# Reshaping a minibinder against a Photobacterium lipoprotein

The surface this binder covers is mostly helical, with small alanine and glycine residues set among longer polar side chains and a methionine. Neighboring loops complete the patch. It belongs to a putative lipoprotein from Photobacterium.

Target sequence: MKGKRFSLTLLSLFALPTLAATPSFDCTKASSSVEELICSNNELATLDNTLNTVYKQAMANYPSTEKKQQKAMQRGWIKGRNECWKSSDVLSCVADNYRDRILELQITGGLLKAPETITLQCNNEKQPVTVAFYNQTDPSSMVFTIGDDQLIAQQQPTASGIHYSGQNLEYIEHQGKIDITYMAKKLHCLVQ

Starting minibinder, 63 residues: DFRQYLTKLRVKSGSPLDLDNPESDDSRQIREFLDNIGLLDEPKEKEAFKIDDNTYDVILFFD

Here is the predicted structure of the unmutated complex.
Amino acid sequence: MKGKRFSLTLLSLFALPTLAATPSFDCTKASSSVEELICSNNELATLDNTLNTVYKQAMANYPSTEKKQQKAMQRGWIKGRNECWKSSDVLSCVADNYRDRILELQITGGLLKAPETITLQCNNEKQPVTVAFYNQTDPSSMVFTIGDDQLIAQQQPTASGIHYSGQNLEYIEHQGKIDITYMAKKLHCLVQ
Amino acid sequence: DFRQYLTKLRVKSGSPLDLDNPESDDSRQIREFLDNIGLLDEPKEKEAFKIDDNTYDVILFFD
């Protein structure tokens, strides 16, 4: 008399551990509410690690005469990031600060292929004004240069034309007419 | 809310850099730069980096 043994194969669901990202700094030494948030938020810890990698790559490319200055800028950036507790949306403030700094280091550190520089002619401006568009970033970015000053902006959604914005910079182009707000100054420009 | 925590300018100095005297040419260049870009806040801290004998990069920090 054949006894069929039904083996119930228990399919063990091995839950793969979700690896929590840890930032590049020692979280036991986190001294601000922003640093604590970075330590407990996977997206922010990932952005911190990306920035640390990009910072090291940019530092390797900077001339030796610029390295002290770049370290001072990084210290100032960290202080600025830690002021995000004043924002109505702390998480977005911190994330945006990381993305903006990563982009700045990639551009100034020569980590991206430099695009063609486009010269603009602007009403009532004697200094050369140039723009360069980095279409290899997401979103696309732009470098605006006037005199010794350079500002970075990122492409914004628009119904028509082209719109870039960043700290102290607005660039709007429609049908070949370019309107730039640079700090408190407004420029009306055409491609030369 | 976005805040500007630093800016940088190039200062041409024919002598040792003097940012402590508000009447120095070096301090005047900083005031003119900030006025030209419409930034009315007083910097909390200044750091200077010598580029060559007559040229400095100055980083201004704000609260």

At the outset, the binder's strands lay Leu6, Phe49, Asp57, Ile59 and Phe61 against the target's helical stretch from Lys68 to Gly76. All structures and binding changes here are computed, not measured. Each variant is made from the working design, the best one so far.

## Lys8Ala

The Lys8Ala variant's predicted affinity is lower than the starting design's. Lys8, on the binder's first strand, only grazes target Gln69. Alanine makes no steady contact, and binder Leu6 also loses its packing on target Met73, so the long side chain may matter more than its light touch suggests. Lysine stays.

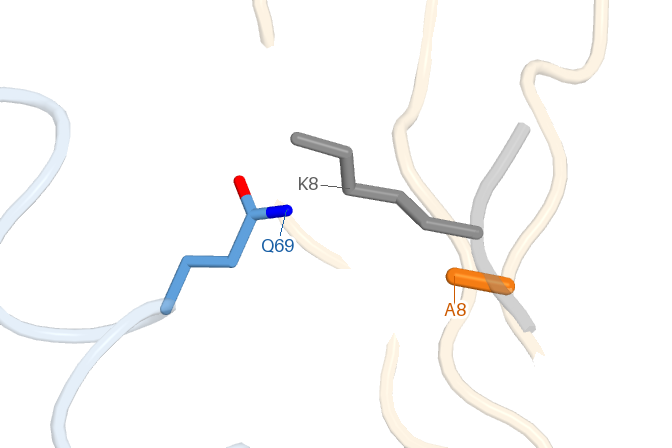
Lys8Ala beside target Gln69, with the old side chain gray, the new one orange and the target blue. Each close-up shows one of several predicted models, with close polar atoms joined by dashes; only those that persist from model to model count as bonds in the text.

## Lys44Tyr

For Lys44Tyr, the model predicts improved binding. Neither residue at this second-strand position steadily touches the target. Elsewhere, binder Asp1 gains a hydrogen bond to target Ser87, so any benefit may be indirect. Tyr44 joins the working design.

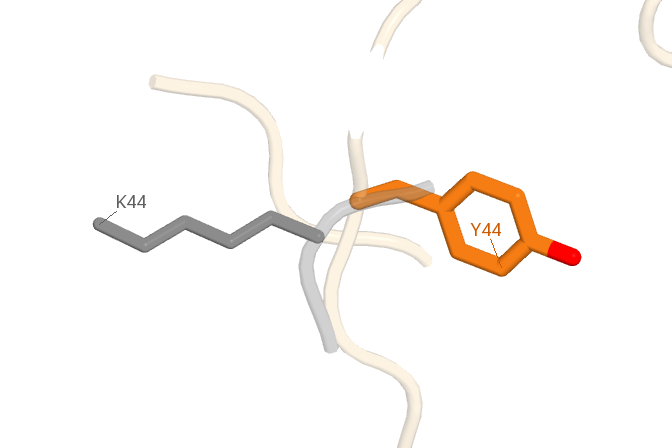
Lys44Tyr, with no target residue close enough to draw.

## Gly14Pro/Asp63Asn

Gly14Pro/Asp63Asn is computed to be affinity-enhancing. Both positions lie in binder loops, without steady target contacts before or after. Proline restricts the backbone and asparagine removes a negative charge, but the contacts do not explain the gain, and neither substitution is tested alone. Both are carried forward.

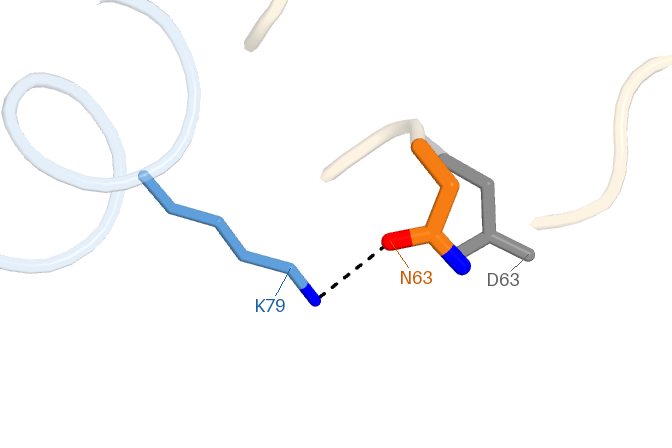
Asp63Asn with target Lys79.

## Ile51Val

Ile51Val is expected to leave the binder holding the target less tightly. Ile51, on the second strand, brushes target Thr65 and Gln69, and valine, one carbon shorter, apparently cannot reach them. Binder Phe61 also comes off target Ala72. Isoleucine stays.

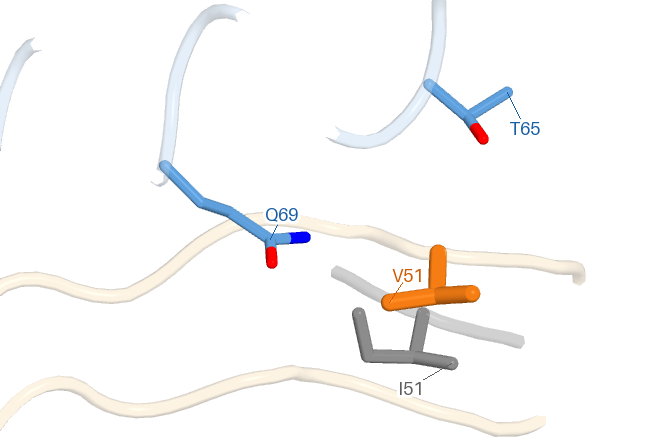
Ile51Val with target Thr65 and Gln69.

## Gln4Glu

Carrying Gln4Glu, the binder underperforms the working design in predicted binding. Its loop residue Gln4 currently packs against target Gln167 and hydrogen-bonds to it. Glutamate keeps the packing but loses the bond, perhaps because its charged carboxylate cannot donate a hydrogen as the amide can. The substitution is dropped.

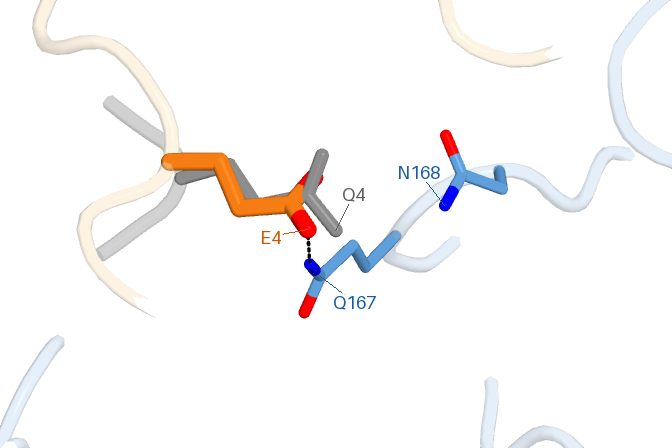
Gln4Glu with target Gln167 and Asn168.

## Gln4Phe

The Gln4Phe variant's modelled affinity is lower than the working design's. The ring rests on target Gly76, Trp77 and Gly80, and the hydrogen bond to target Gln167 now comes from the backbone. Binder Tyr5 loses its contact with Gly80, suggesting that the neighboring rings compete for one surface. Gln4 stays.

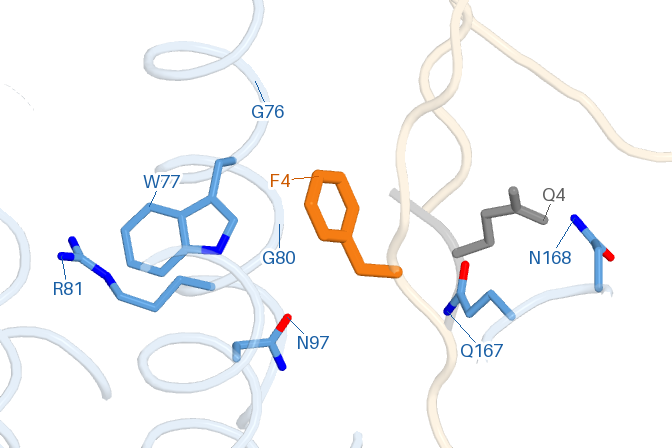
Gln4Phe among target Gly76, Trp77, Gly80, Arg81, Asn97, Gln167 and Asn168.

## Lys8His

For Lys8His, the model predicts severely impaired binding. In the working design, Lys8 now hydrogen-bonds to target Gln69, while the shorter histidine lies against target Met73 instead. Together with the alanine result, this suggests that lysine's reach and terminal amine suit the site. Lysine is kept.

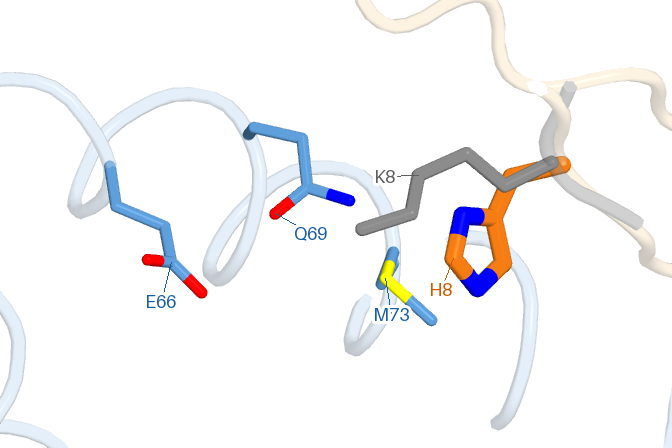
Lys8His with target Glu66, Gln69 and Met73.

## Leu6Asn/Phe33Asp

Leu6Asn/Phe33Asp is computed to be strongly affinity-lowering. On the binder's first strand, Leu6 packs against target Met73 and Gly76, which asparagine only skims. On its helix, Phe33 meets target Met183, a contact that aspartate loses. Polar groups are probably poor partners for these greasy methionines, though the blame cannot be divided between the substitutions. Neither is kept.

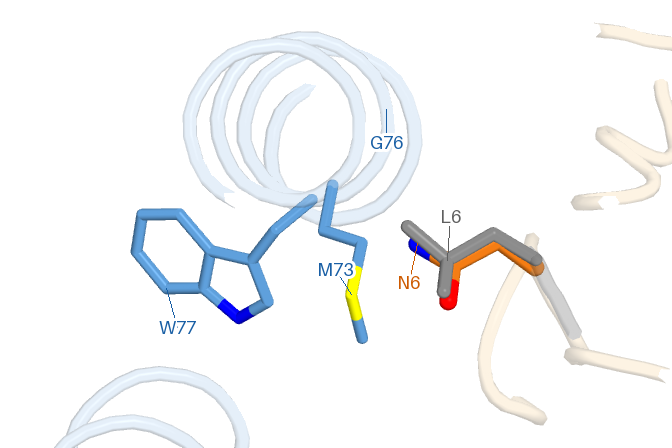
Leu6Asn with target Met73, Gly76 and Trp77.

## Gln4Met

Gln4Met is expected to loosen the binder's hold. Methionine settles on target Gly80, giving up glutamine's packing and hydrogen bond with target Gln167. The two side chains are similar in length, which points to the amide as the useful feature. Gln4 remains.

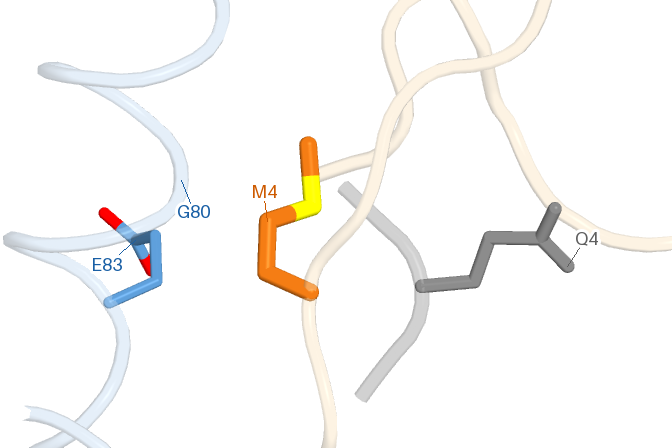
Gln4Met with target Gly80 and Glu83, the old binder laid onto the new pose.

## Asp57Leu/Ile59Trp

With Asp57Leu/Ile59Trp, the binder falls far behind the working design in predicted binding. On its third strand, Asp57 hydrogen-bonds to target Gln69, and Ile59 lies against target Gln69 and Met73. The variant docks differently, with leucine on target Met73 and tryptophan on target Gly76. The lost bond, the added bulk or both could be responsible. The pair is discarded.

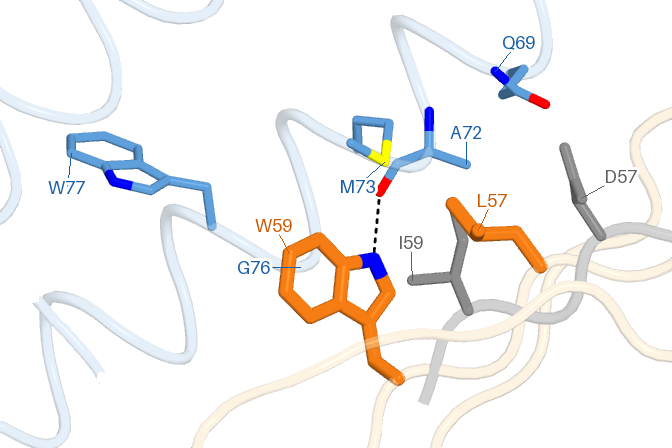
Asp57Leu/Ile59Trp with target Gln69, Ala72, Met73, Gly76 and Trp77.

## Gln4Phe/Asp57Tyr

The Gln4Phe/Asp57Tyr variant's predicted affinity is far lower than the working design's. Tyrosine still touches target Gln69 but lacks aspartate's hydrogen bond, and phenylalanine again takes target Gly80 from binder Tyr5. The binder shifts, separating its Lys8 from target Gln69 and its Phe33 from target Met183. Gln4Phe alone costs less, so Asp57Tyr probably adds to the damage. Neither is adopted.

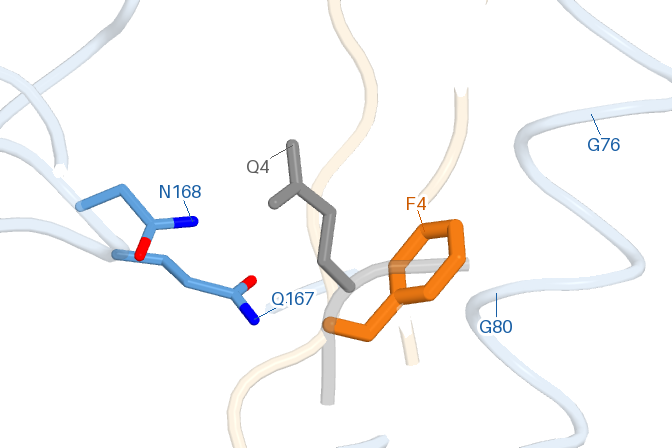
Gln4Phe with target Gly76, Gly80, Gln167 and Asn168.

## Phe49Trp

For Phe49Trp, the model predicts much weaker binding. Either ring on the second strand contacts target Lys68, Gln69 and Ala72, but with tryptophan the binder moves, and its Gln4, Tyr5 and Phe33 lose packing. The larger ring may fit only at the expense of distant contacts. Phe49 stays.

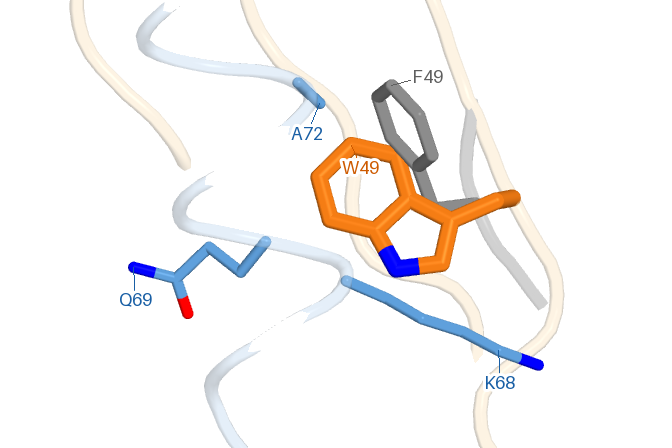
Phe49Trp with target Lys68, Gln69 and Ala72, the old binder laid onto the new pose.

## Ile59Asn

Ile59Asn is computed to lower affinity sharply. The model cannot place this variant on the target with confidence, so there are no new contacts to interpret. A plausible cause is the loss of isoleucine's nonpolar surface against target Gln69 and Met73. Ile59 is retained.

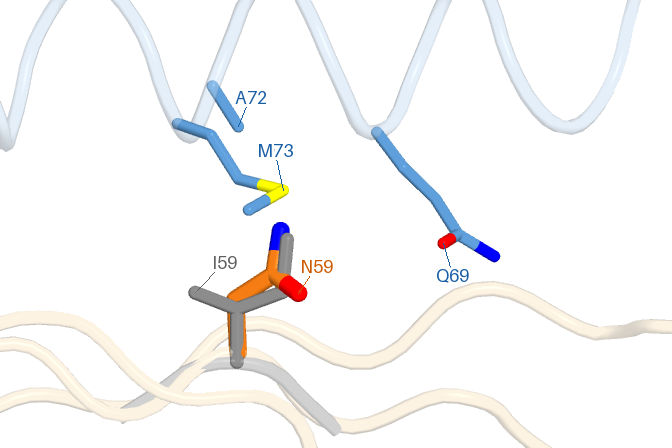
Ile59Asn laid onto the earlier design's pose, with target Gln69, Ala72 and Met73.

## Leu40Pro

Leu40Pro is expected to tighten the binder's hold. This loop position has no lasting target contact with either side chain. However, binder Tyr44 now leans on target Lys79, and binder Tyr5 gains target Gly76. Proline may shape the loop in a way that helps seat these rings. Pro40 joins the working design.

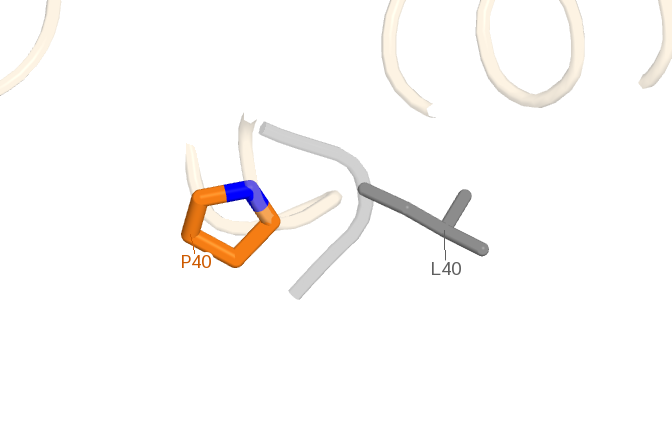
Leu40Pro, with no target residue near enough to draw.

## Gln4Tyr

Carrying Gln4Tyr, the binder trails the working design badly in predicted binding. Where glutamine packs against target Gln167, tyrosine covers target Gly76, Trp77 and Gly80 and hydrogen-bonds to the Trp77 backbone. The binder shifts, and its Tyr5 loses those same residues, again suggesting competition between rings. Gln4 stays.

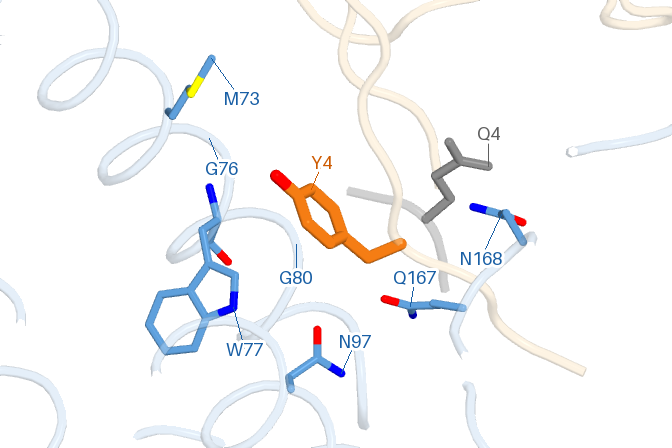
Gln4Tyr among target Met73, Gly76, Trp77, Gly80, Asn97, Gln167 and Asn168.

## Tyr44Gln

The Tyr44Gln variant's modelled affinity is lower than the working design's. Glutamine loses tyrosine's contact with target Lys79, and binder Tyr5 slips from target Gly76 and Trp77 toward target Glu83. A broad ring probably suits the lysine's hydrocarbon stem better than a flexible amide does. Tyr44 is kept.

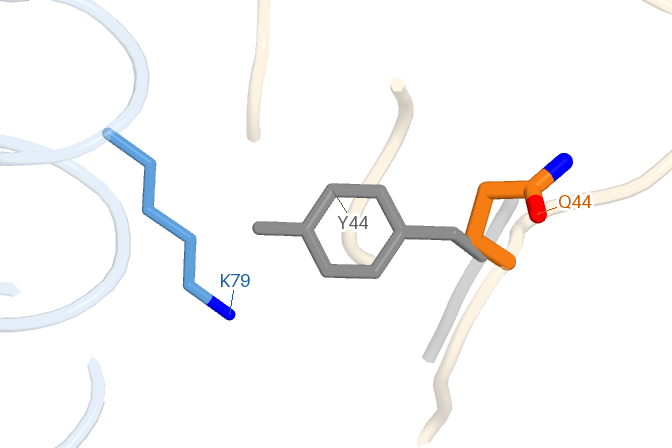
Tyr44Gln with target Lys79.

## Ile59Tyr

For Ile59Tyr, the model predicts greatly impaired binding. Tyrosine touches target Gln69 and Met73, as isoleucine does, but the binder is displaced. Its Arg3 gains a salt bridge to target Asp100, while its Asp1, Gln4 and Tyr5 lose contacts with target Ser87, Gln167 and Gly76, respectively. The ring seems too bulky for the original fit, and Ile59 stays.

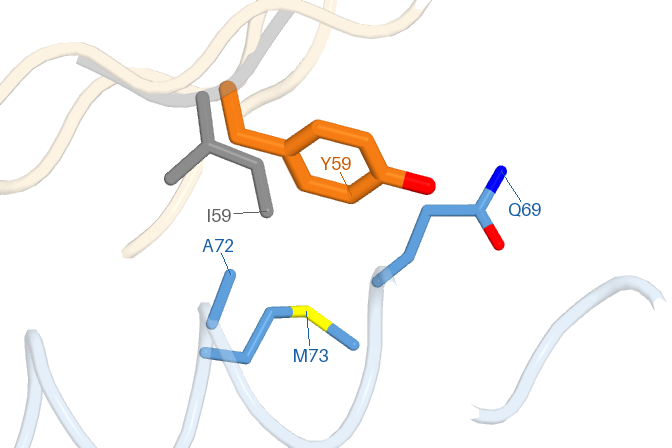
Ile59Tyr with target Gln69, Ala72 and Met73.

## The final design and what the target wants

The best design carries Gly14Pro/Leu40Pro/Lys44Tyr/Asp63Asn. Its predicted binding is far better than the starting design's, and its interface is modelled with confidence.

Final sequence: DFRQYLTKLRVKSPSPLDLDNPESDDSRQIREFLDNIGLPDEPYEKEAFKIDDNTYDVILFFN

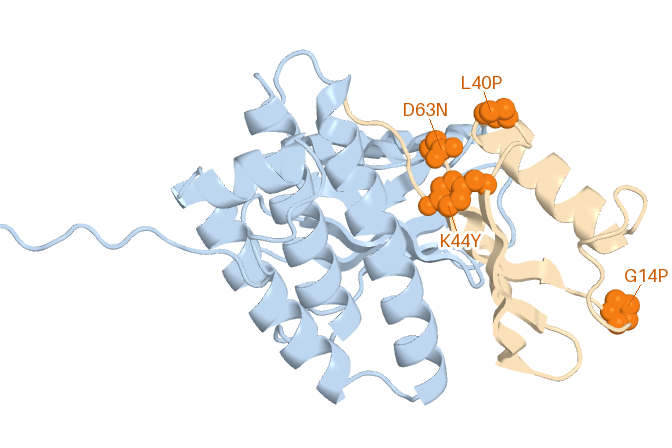
The final complex, with the target pale blue, the binder pale orange and the side chains that differ from the start as orange spheres.

The predictions favor a binder with closely fitted nonpolar side chains on its strands: Phe49 against target Lys68 and Gln69, Ile59 against target Gln69 and Met73, and Leu6 against that same methionine. Isoleucine is preferred to valine at binder position 51. From the binder's helix, Phe33 and Ile37 cover target Met183. Binder Phe61 rests on target Ala72 and Gly76, and binder Glu47 forms a salt bridge with target Arg75. Of these, Ile37, Glu47 and Phe61 are never varied, and Leu6 and Phe33 only together.

Around that core, the model prefers binder Lys8 and Asp57 as hydrogen-bond partners for target Gln69, and the neutral amide of binder Gln4 beside target Gln167. It places binder Tyr5 over target Gly76, Trp77 and Gly80, and favors Tyr44 against target Lys79. The retained loop substitutions make no steady target contact, so positions outside the interface deserve attention too.

The predictions argue against larger rings at binder positions 49 and 59, a ring at position 4 that competes with Tyr5, small polar residues in the nonpolar core, and the loss of hydrogen bonds to target Gln69. On this surface, they favor preserving the existing fit over adding contacts that displace it.